# Side-chain swaps in a minibinder against an Acetobacter ribbon-helix-helix protein

The target is a ribbon-helix-helix domain-containing protein from Acetobacter.

Target sequence: MSAHLRKRSLILSGHDTSVALEPEFWRVLEDMARQHQQPLPVLVAQMDTERPPFQSLASFLRVQTVLWLQKQPAAHPTETSA

Starting binder sequence: PSPTERDLALYRDILRELREWLRRFRGSSRALTRLLLVAIRRDERIIPEYERALRRERARSGRGGAAAQ

Computed backbone of the complex, before any changes:
Amino acid sequence: MSAHLRKRSLILSGHDTSVALEPEFWRVLEDMARQHQQPLPVLVAQMDTERPPFQSLASFLRVQTVLWLQKQPAAHPTETSA
Amino acid sequence: PSPTERDLALYRDILRELREWLRRFRGSSRALTRLLLVAIRRDERIIPEYERALRRERARSGRGGAAAQ
């Protein structure tokens, strides 16, 4: 499979879970984690606990990325806080 | 359903969702618009590749569904 979606394996609720997202969504999630001073797996695990049961984790993460970016003025590289 | 069919359905669903977000949030954030446009263009390039692969798969199978009777 060409790199259309990038898979990452994460431990969520004690289970190995594979999440596949576009590279640009992973990049934003990494920025979010850095701004929250958390490792990315920790941020994703927190989002998984907030996820409605009817929604896949990948879909939920995409929505959260979109909402976070909508609130962010993209003015400064590392000084813009979530 | 083949892996190609599943992947094609997945990328079509993702593209539909990305386009809806672009429409809904157009002009609200430059960073968001850039992310959505990049992702949409990638999916628009990929989907025809999957459609072509699926057509080749079905041609090789010779309408295997009909022969399954």

Nothing here has been tested in an assay; all structures and effects on binding are a model's predictions.

## Trial 1: R42->K

The swap R42->K, in the binder's second helix, scores below the starting design, which remains the reference (the best design so far). The arginine lies against target P23 and forms a salt bridge with target E24. Lysine keeps the charge but yields no reliable pose, suggesting that arginine's reach or broad guanidinium group matters.

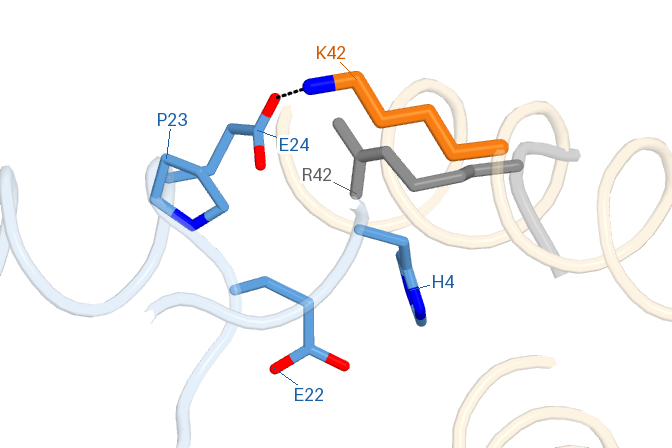
R42->K near target H4, E22, P23 and E24, with the old side chain gray, the new one orange and target residues blue. These views use one predicted model apiece and draw its polar contacts as dashes; the text counts only contacts that most of the models share.

## Trial 2: F25->M

With F25->M in its first helix, the binder is predicted to bind much more weakly. The phenylalanine rests on target V66 and Q70, whereas the methionine variant cannot be placed with confidence. A flexible chain may be a poor substitute for a flat ring, even though both are hydrophobic.

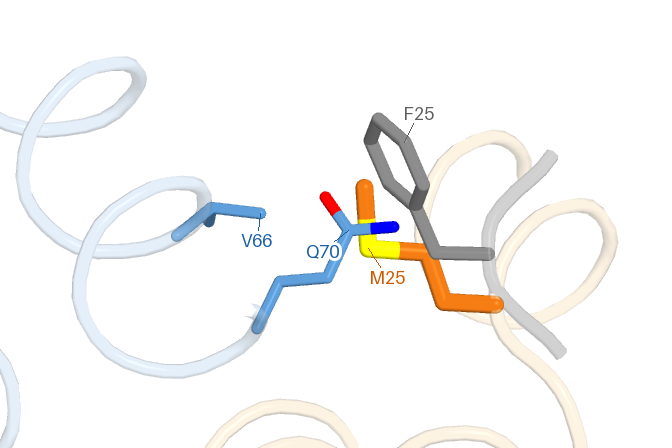
Binder F25->M beside target V66 and Q70.

## Trial 3: L32->Y

L32->Y, in the second helix, is predicted to destabilize the complex greatly. The leucine nestles among target V66, L69 and Q70. Tyrosine's bulky ring and polar hydroxyl may not fit there, although the variant's placement is too uncertain to show this.

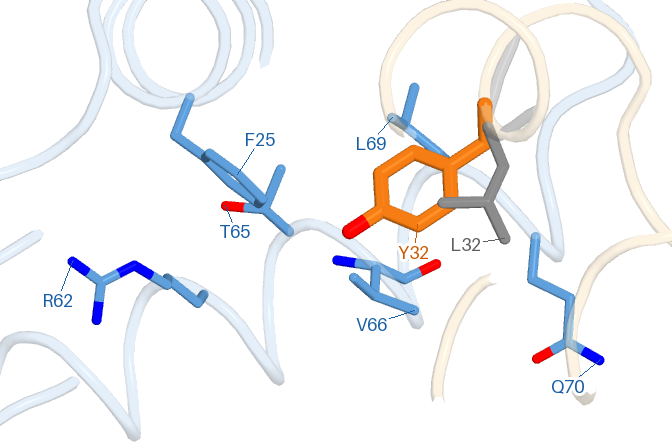
L32->Y laid onto the earlier design's pose, with target residues including V66, L69 and Q70.

## Trial 4: L32->F

L32->F scores far below the reference. Leucine's packing against target V66, L69 and Q70 again gives way to an uncertain pose. Since phenylalanine has no hydroxyl, the ring's size or shape is the likelier problem in both aromatic swaps.

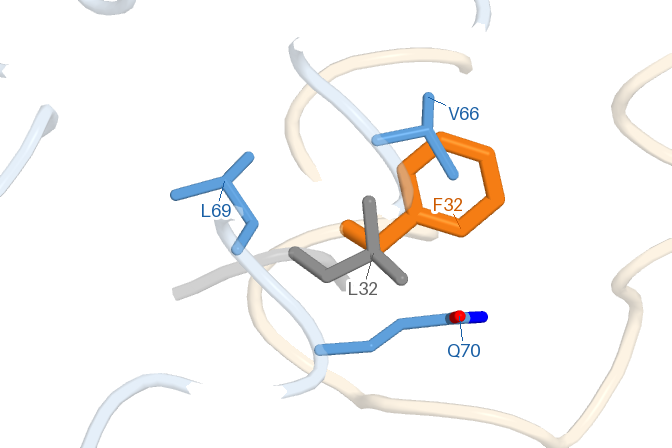
L32->F among target V66, L69 and Q70.

## Trial 5: A39->L

The binder with A39->L in its second helix is predicted to bind more tightly. The alanine touches target E24 and makes a backbone hydrogen bond to it. Leucine loses that bond but spreads across target E22, E24 and F25, while binder D43 gains a hydrogen bond to target H4. The larger side chain probably fills space that alanine leaves open. This design becomes the reference.

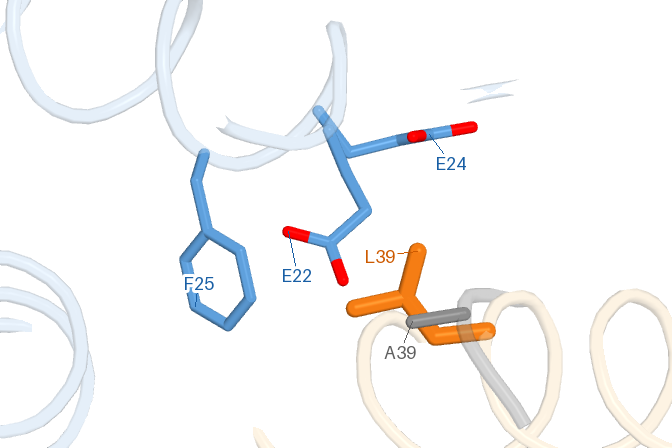
A39->L with target E22, E24 and F25.

## Trial 6: V38->Y

V38->Y, one position earlier in the helix, scores below the reference and is dropped. Valine only grazes target E24, while tyrosine presses against it. Binder E17 gains a hydrogen bond to target S59, but binder L35 loses its packing with target F25. That hydrophobic contact may be worth more than the additions.

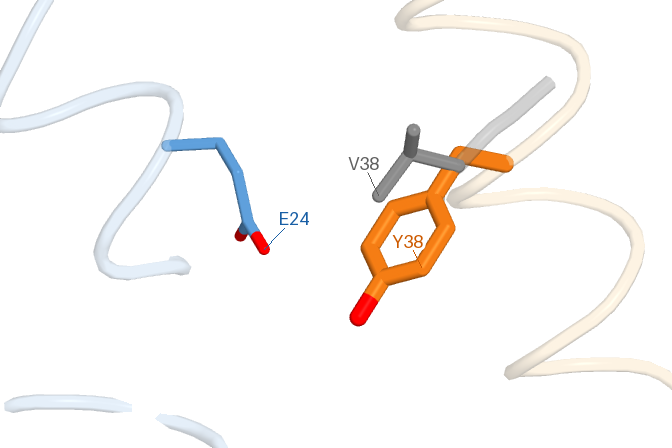
V38->Y next to target E24.

## Trial 7: L32->A

L32->A is predicted to weaken binding sharply. Alanine removes most of the side chain that meets target V66, L69 and Q70, and no dependable pose emerges. Too little volume seems as poorly tolerated here as an aromatic ring.

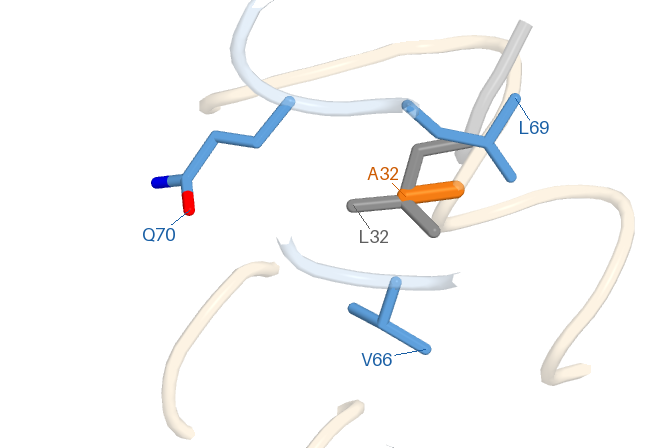
L32->A facing target V66, L69 and Q70.

## Trial 8: L32->F/L35->M

The pair L32->F/L35->M scores far below the reference. Binder L35 normally lies against target E24, F25 and L69, a helical turn from binder L32. The variant has no trustworthy pose, and because L32->F was already costly alone, the methionine's effect cannot be judged.

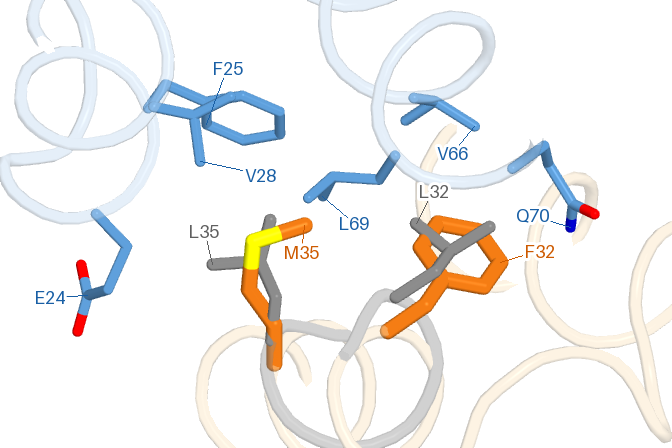
L32->F/L35->M with target E24, F25, V28, V66, L69 and Q70.

## Trial 9: F25->D

Binder F25->D is predicted to destabilize the complex severely. The ring covering target V66 and Q70 is gone, and the binder's position becomes uncertain. Aspartate offers little nonpolar surface, and its charge is probably costly to bury beside a valine.

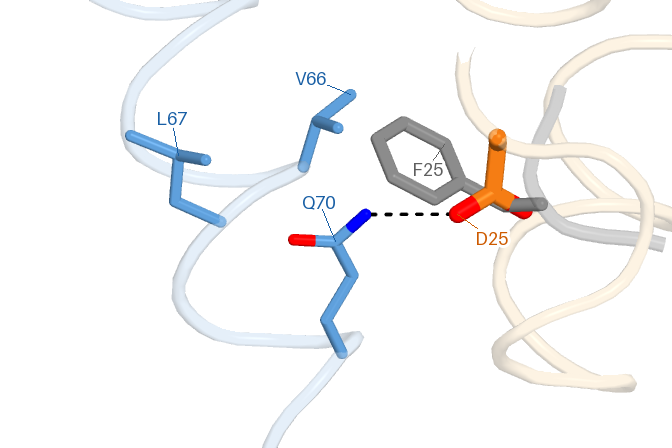
Binder F25->D near target V66, L67 and Q70.

## Trial 10: L32->F

L32->F, now alone on the reference carrying L39, again scores far below it. With leucine gone from target V66, L69 and Q70, no convincing pose is found. The extra packing at binder position 39 apparently cannot compensate.

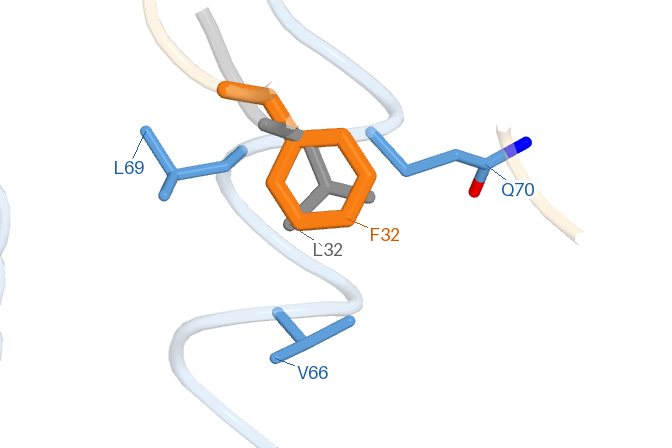
L32->F beside target V66, L69 and Q70.

## Trial 11: A31->R

A31->R, in the second helix, is predicted to stabilize the complex. Alanine merely brushes target L69 and P77. Arginine lies along target L69 and forms a salt bridge with target D31, using both its hydrocarbon stem and its charged tip. These gains seem to outweigh the lost hydrogen bond between binder D43 and target H4. The reference now carries R31 and L39.

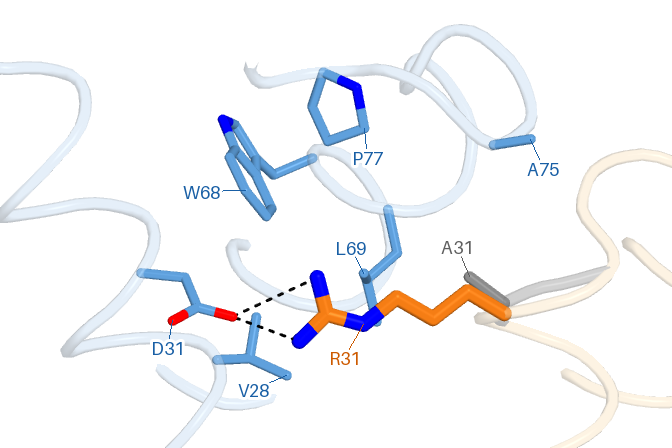
Binder A31->R with target residues including D31, L69 and P77.

## Trial 12: D7->E

D7->E, in the first helix, scores about level with the reference and is not kept. Aspartate has no lasting contact with the target, and the longer glutamate only skims target M1 and S2, probably too lightly to matter.

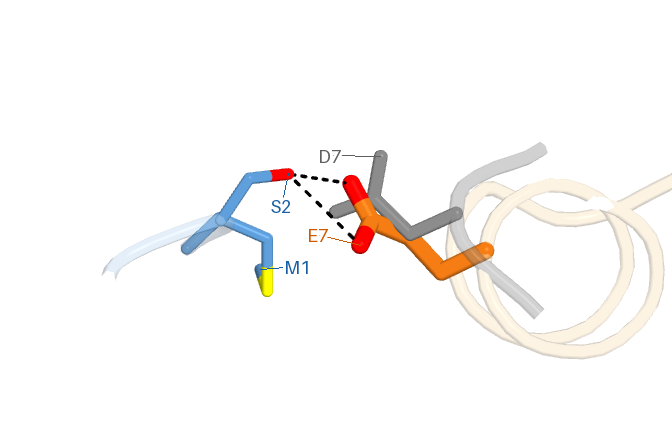
D7->E near target M1 and S2.

## Trial 13: L39->I/R42->N

With L39->I/R42->N, the binder is predicted to bind far more weakly. In the reference, L39 covers target E22, E24 and F25, and binder R42 pairs with target E24. The variant cannot be reliably positioned. Asparagine cannot form that salt bridge, and isoleucine's branch near the backbone may alter packing, but the two effects are not separated.

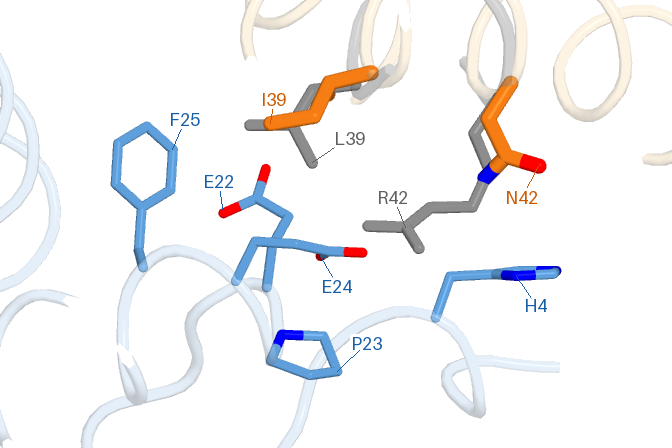
L39->I/R42->N laid onto the earlier design's pose, with target H4, E22, P23, E24 and F25.

## Trial 14: E17->D/V38->K

E17->D/V38->K, one swap in each helix, scores above the reference. Aspartate gives up a faint contact with target S59, while lysine lies against target E24 and forms a salt bridge with it. Binder Y11 also gains packing and a hydrogen bond with target S2, and binder S28 settles against target Q70. The new charge pair is a plausible contributor, though neither swap is tested alone. Both enter the reference.

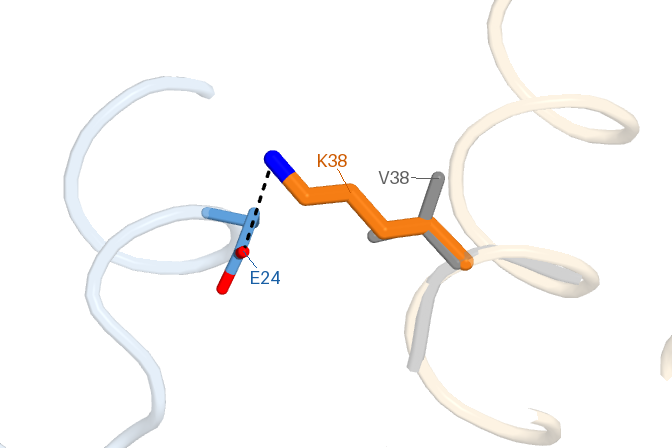
V38->K beside target E24.

## Trial 15: D17->E/R31->A

The double reversion D17->E/R31->A is predicted to destabilize the complex greatly, so the reference stands. Glutamate regains its light touch on target S59, while alanine loses the salt bridge to target D31 and hardly reaches target L69. Binder L18 and S28 also lose their packing with target F25 and Q70, respectively. Trial 11 suggests that losing arginine accounts for at least part of the drop.

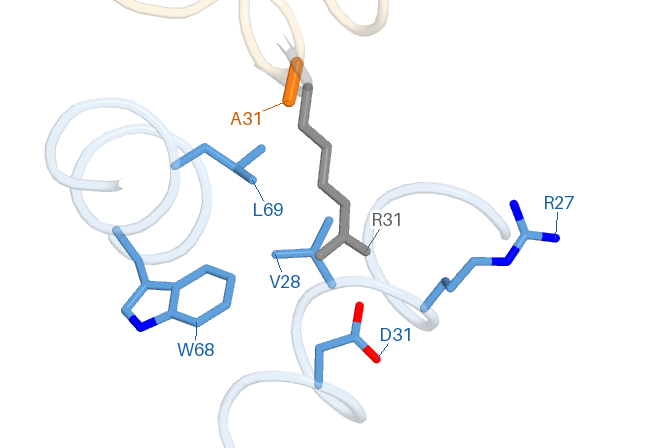
Binder R31->A with target R27, V28, D31, W68 and L69.

## Trial 16: Y11->E

Y11->E, in the first helix, leaves predicted binding about the same and is not adopted. Glutamate keeps a hydrogen bond to target S2, adds one to target H4 and shifts its packing from S2 to H4. Binder D7 and Y50 gain hydrogen bonds to target M1 and S2, respectively, while binder S28 loses its packing with target Q70. The new bonds bring no clear benefit, perhaps because water competes for them near the chain's end.

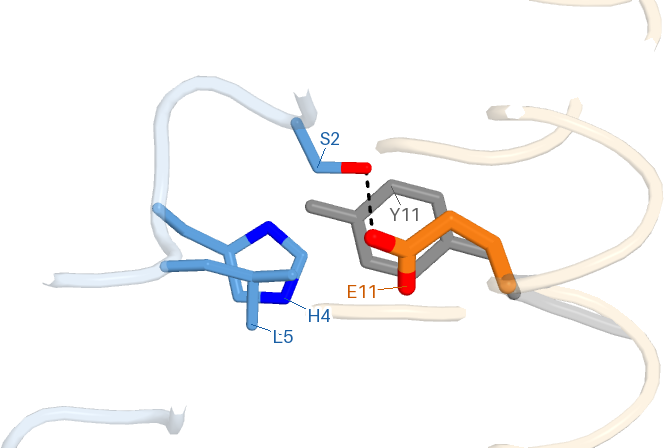
Y11->E near target S2, H4 and L5.

## Trial 17: L32->M

L32->M scores below the reference and is set aside. Methionine meets the same target residues as leucine: V66, L69 and Q70. Elsewhere, binder I14 gains packing with target L5, while binder Y11 and S28 lose theirs with target S2 and Q70. The local contacts do not explain the decline, though leucine's branched shape may fit more snugly.

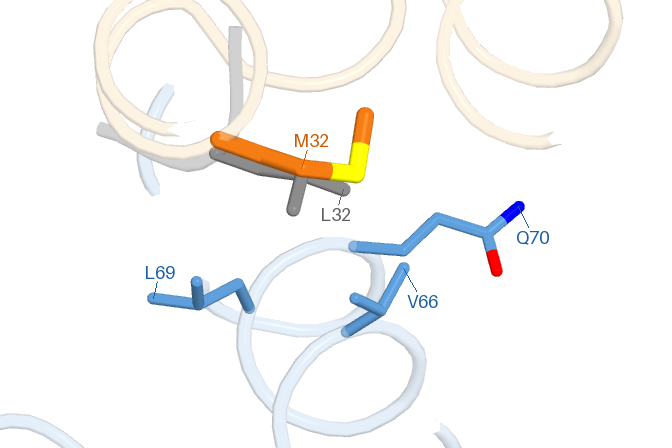
L32->M among target V66, L69 and Q70.

## Trial 18: I46->A

I46->A, in the second helix, scores roughly even with the reference, which keeps isoleucine. Alanine gives up most of the contact with target H4, so that packing appears to contribute little.

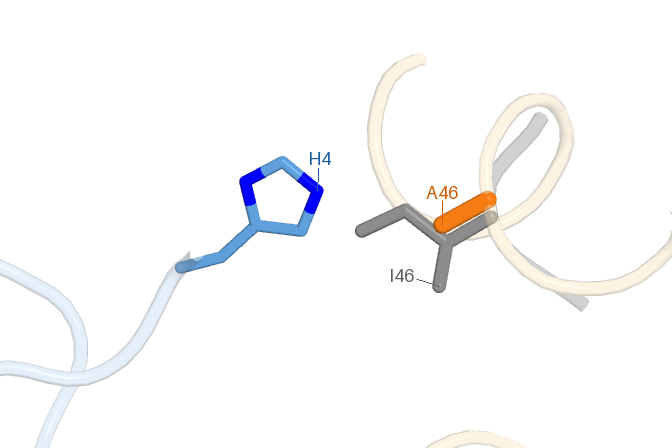
I46->A next to target H4.

## Trial 19: W21->L/S28->L

W21->L/S28->L, in the first helix and the following loop, is predicted to bind much more weakly. Tryptophan spans target R62, V63 and V66, but its replacement keeps only V63. Binder L28 just grazes target V66 and Q70, where serine sat against Q70. The binder shifts: its F25 leaves target V66 and Q70 for L67, and its S29 loses a hydrogen bond to the backbone of target L69. Losing the broad indole may loosen the fit, although the loop swap could share responsibility.

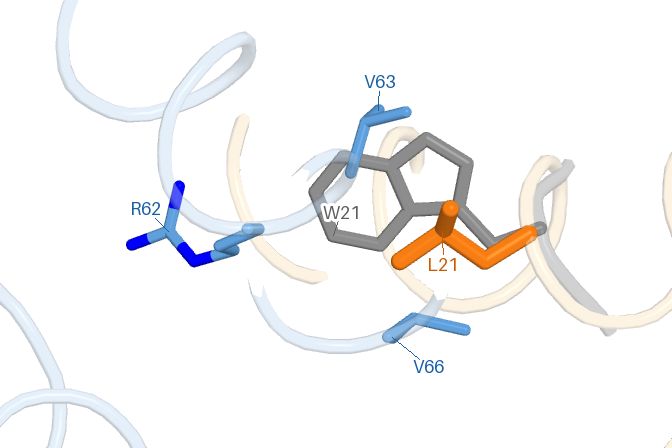
W21->L with target R62, V63 and V66, the old binder laid onto the new pose.

## The final design: E17->D/A31->R/V38->K/A39->L

The best design is the reference from trial 14. It scores far above the start, and its interface is predicted with confidence.

Final binder sequence: PSPTERDLALYRDILRDLREWLRRFRGSSRRLTRLLLKLIRRDERIIPEYERALRRERARSGRGGAAAQ

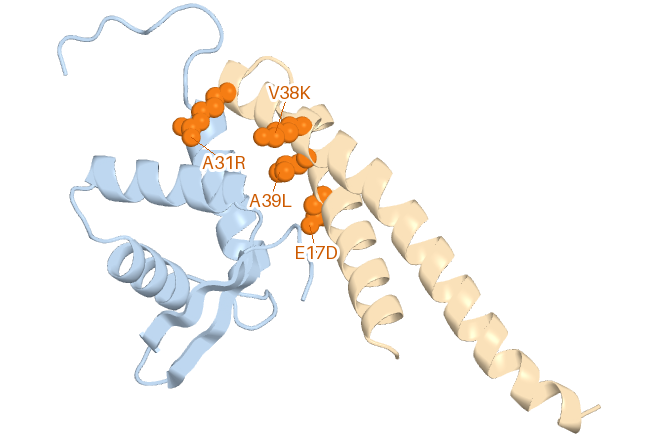
The whole final complex, with the target pale blue, the binder pale orange and side chains that differ from the start as orange spheres.

The predictions favor closely fitted hydrophobic side chains against the target helix bearing R62, V63, V66, L69 and Q70. Binder position 32 prefers leucine: methionine costs something, and alanine or the aromatic rings tried cost much more. Binder position 25 strongly prefers phenylalanine to methionine or aspartate. Binder W21 and L35 also look worth keeping, though each is changed only in a pair.

Around target E22, E24 and F25, the predictions favor leucine over alanine at binder position 39, arginine over lysine at 42, and lysine at 38 (tested together with binder D17), where tyrosine is best avoided. Arginine at binder position 31 adds a salt bridge to target D31. The swaps at binder positions 7, 11 and 46, facing the target's N-terminus, make little difference. Overall, the predictions favor preserving the size and shape of the central packing residues and offering long, positively charged side chains to target E24 and D31.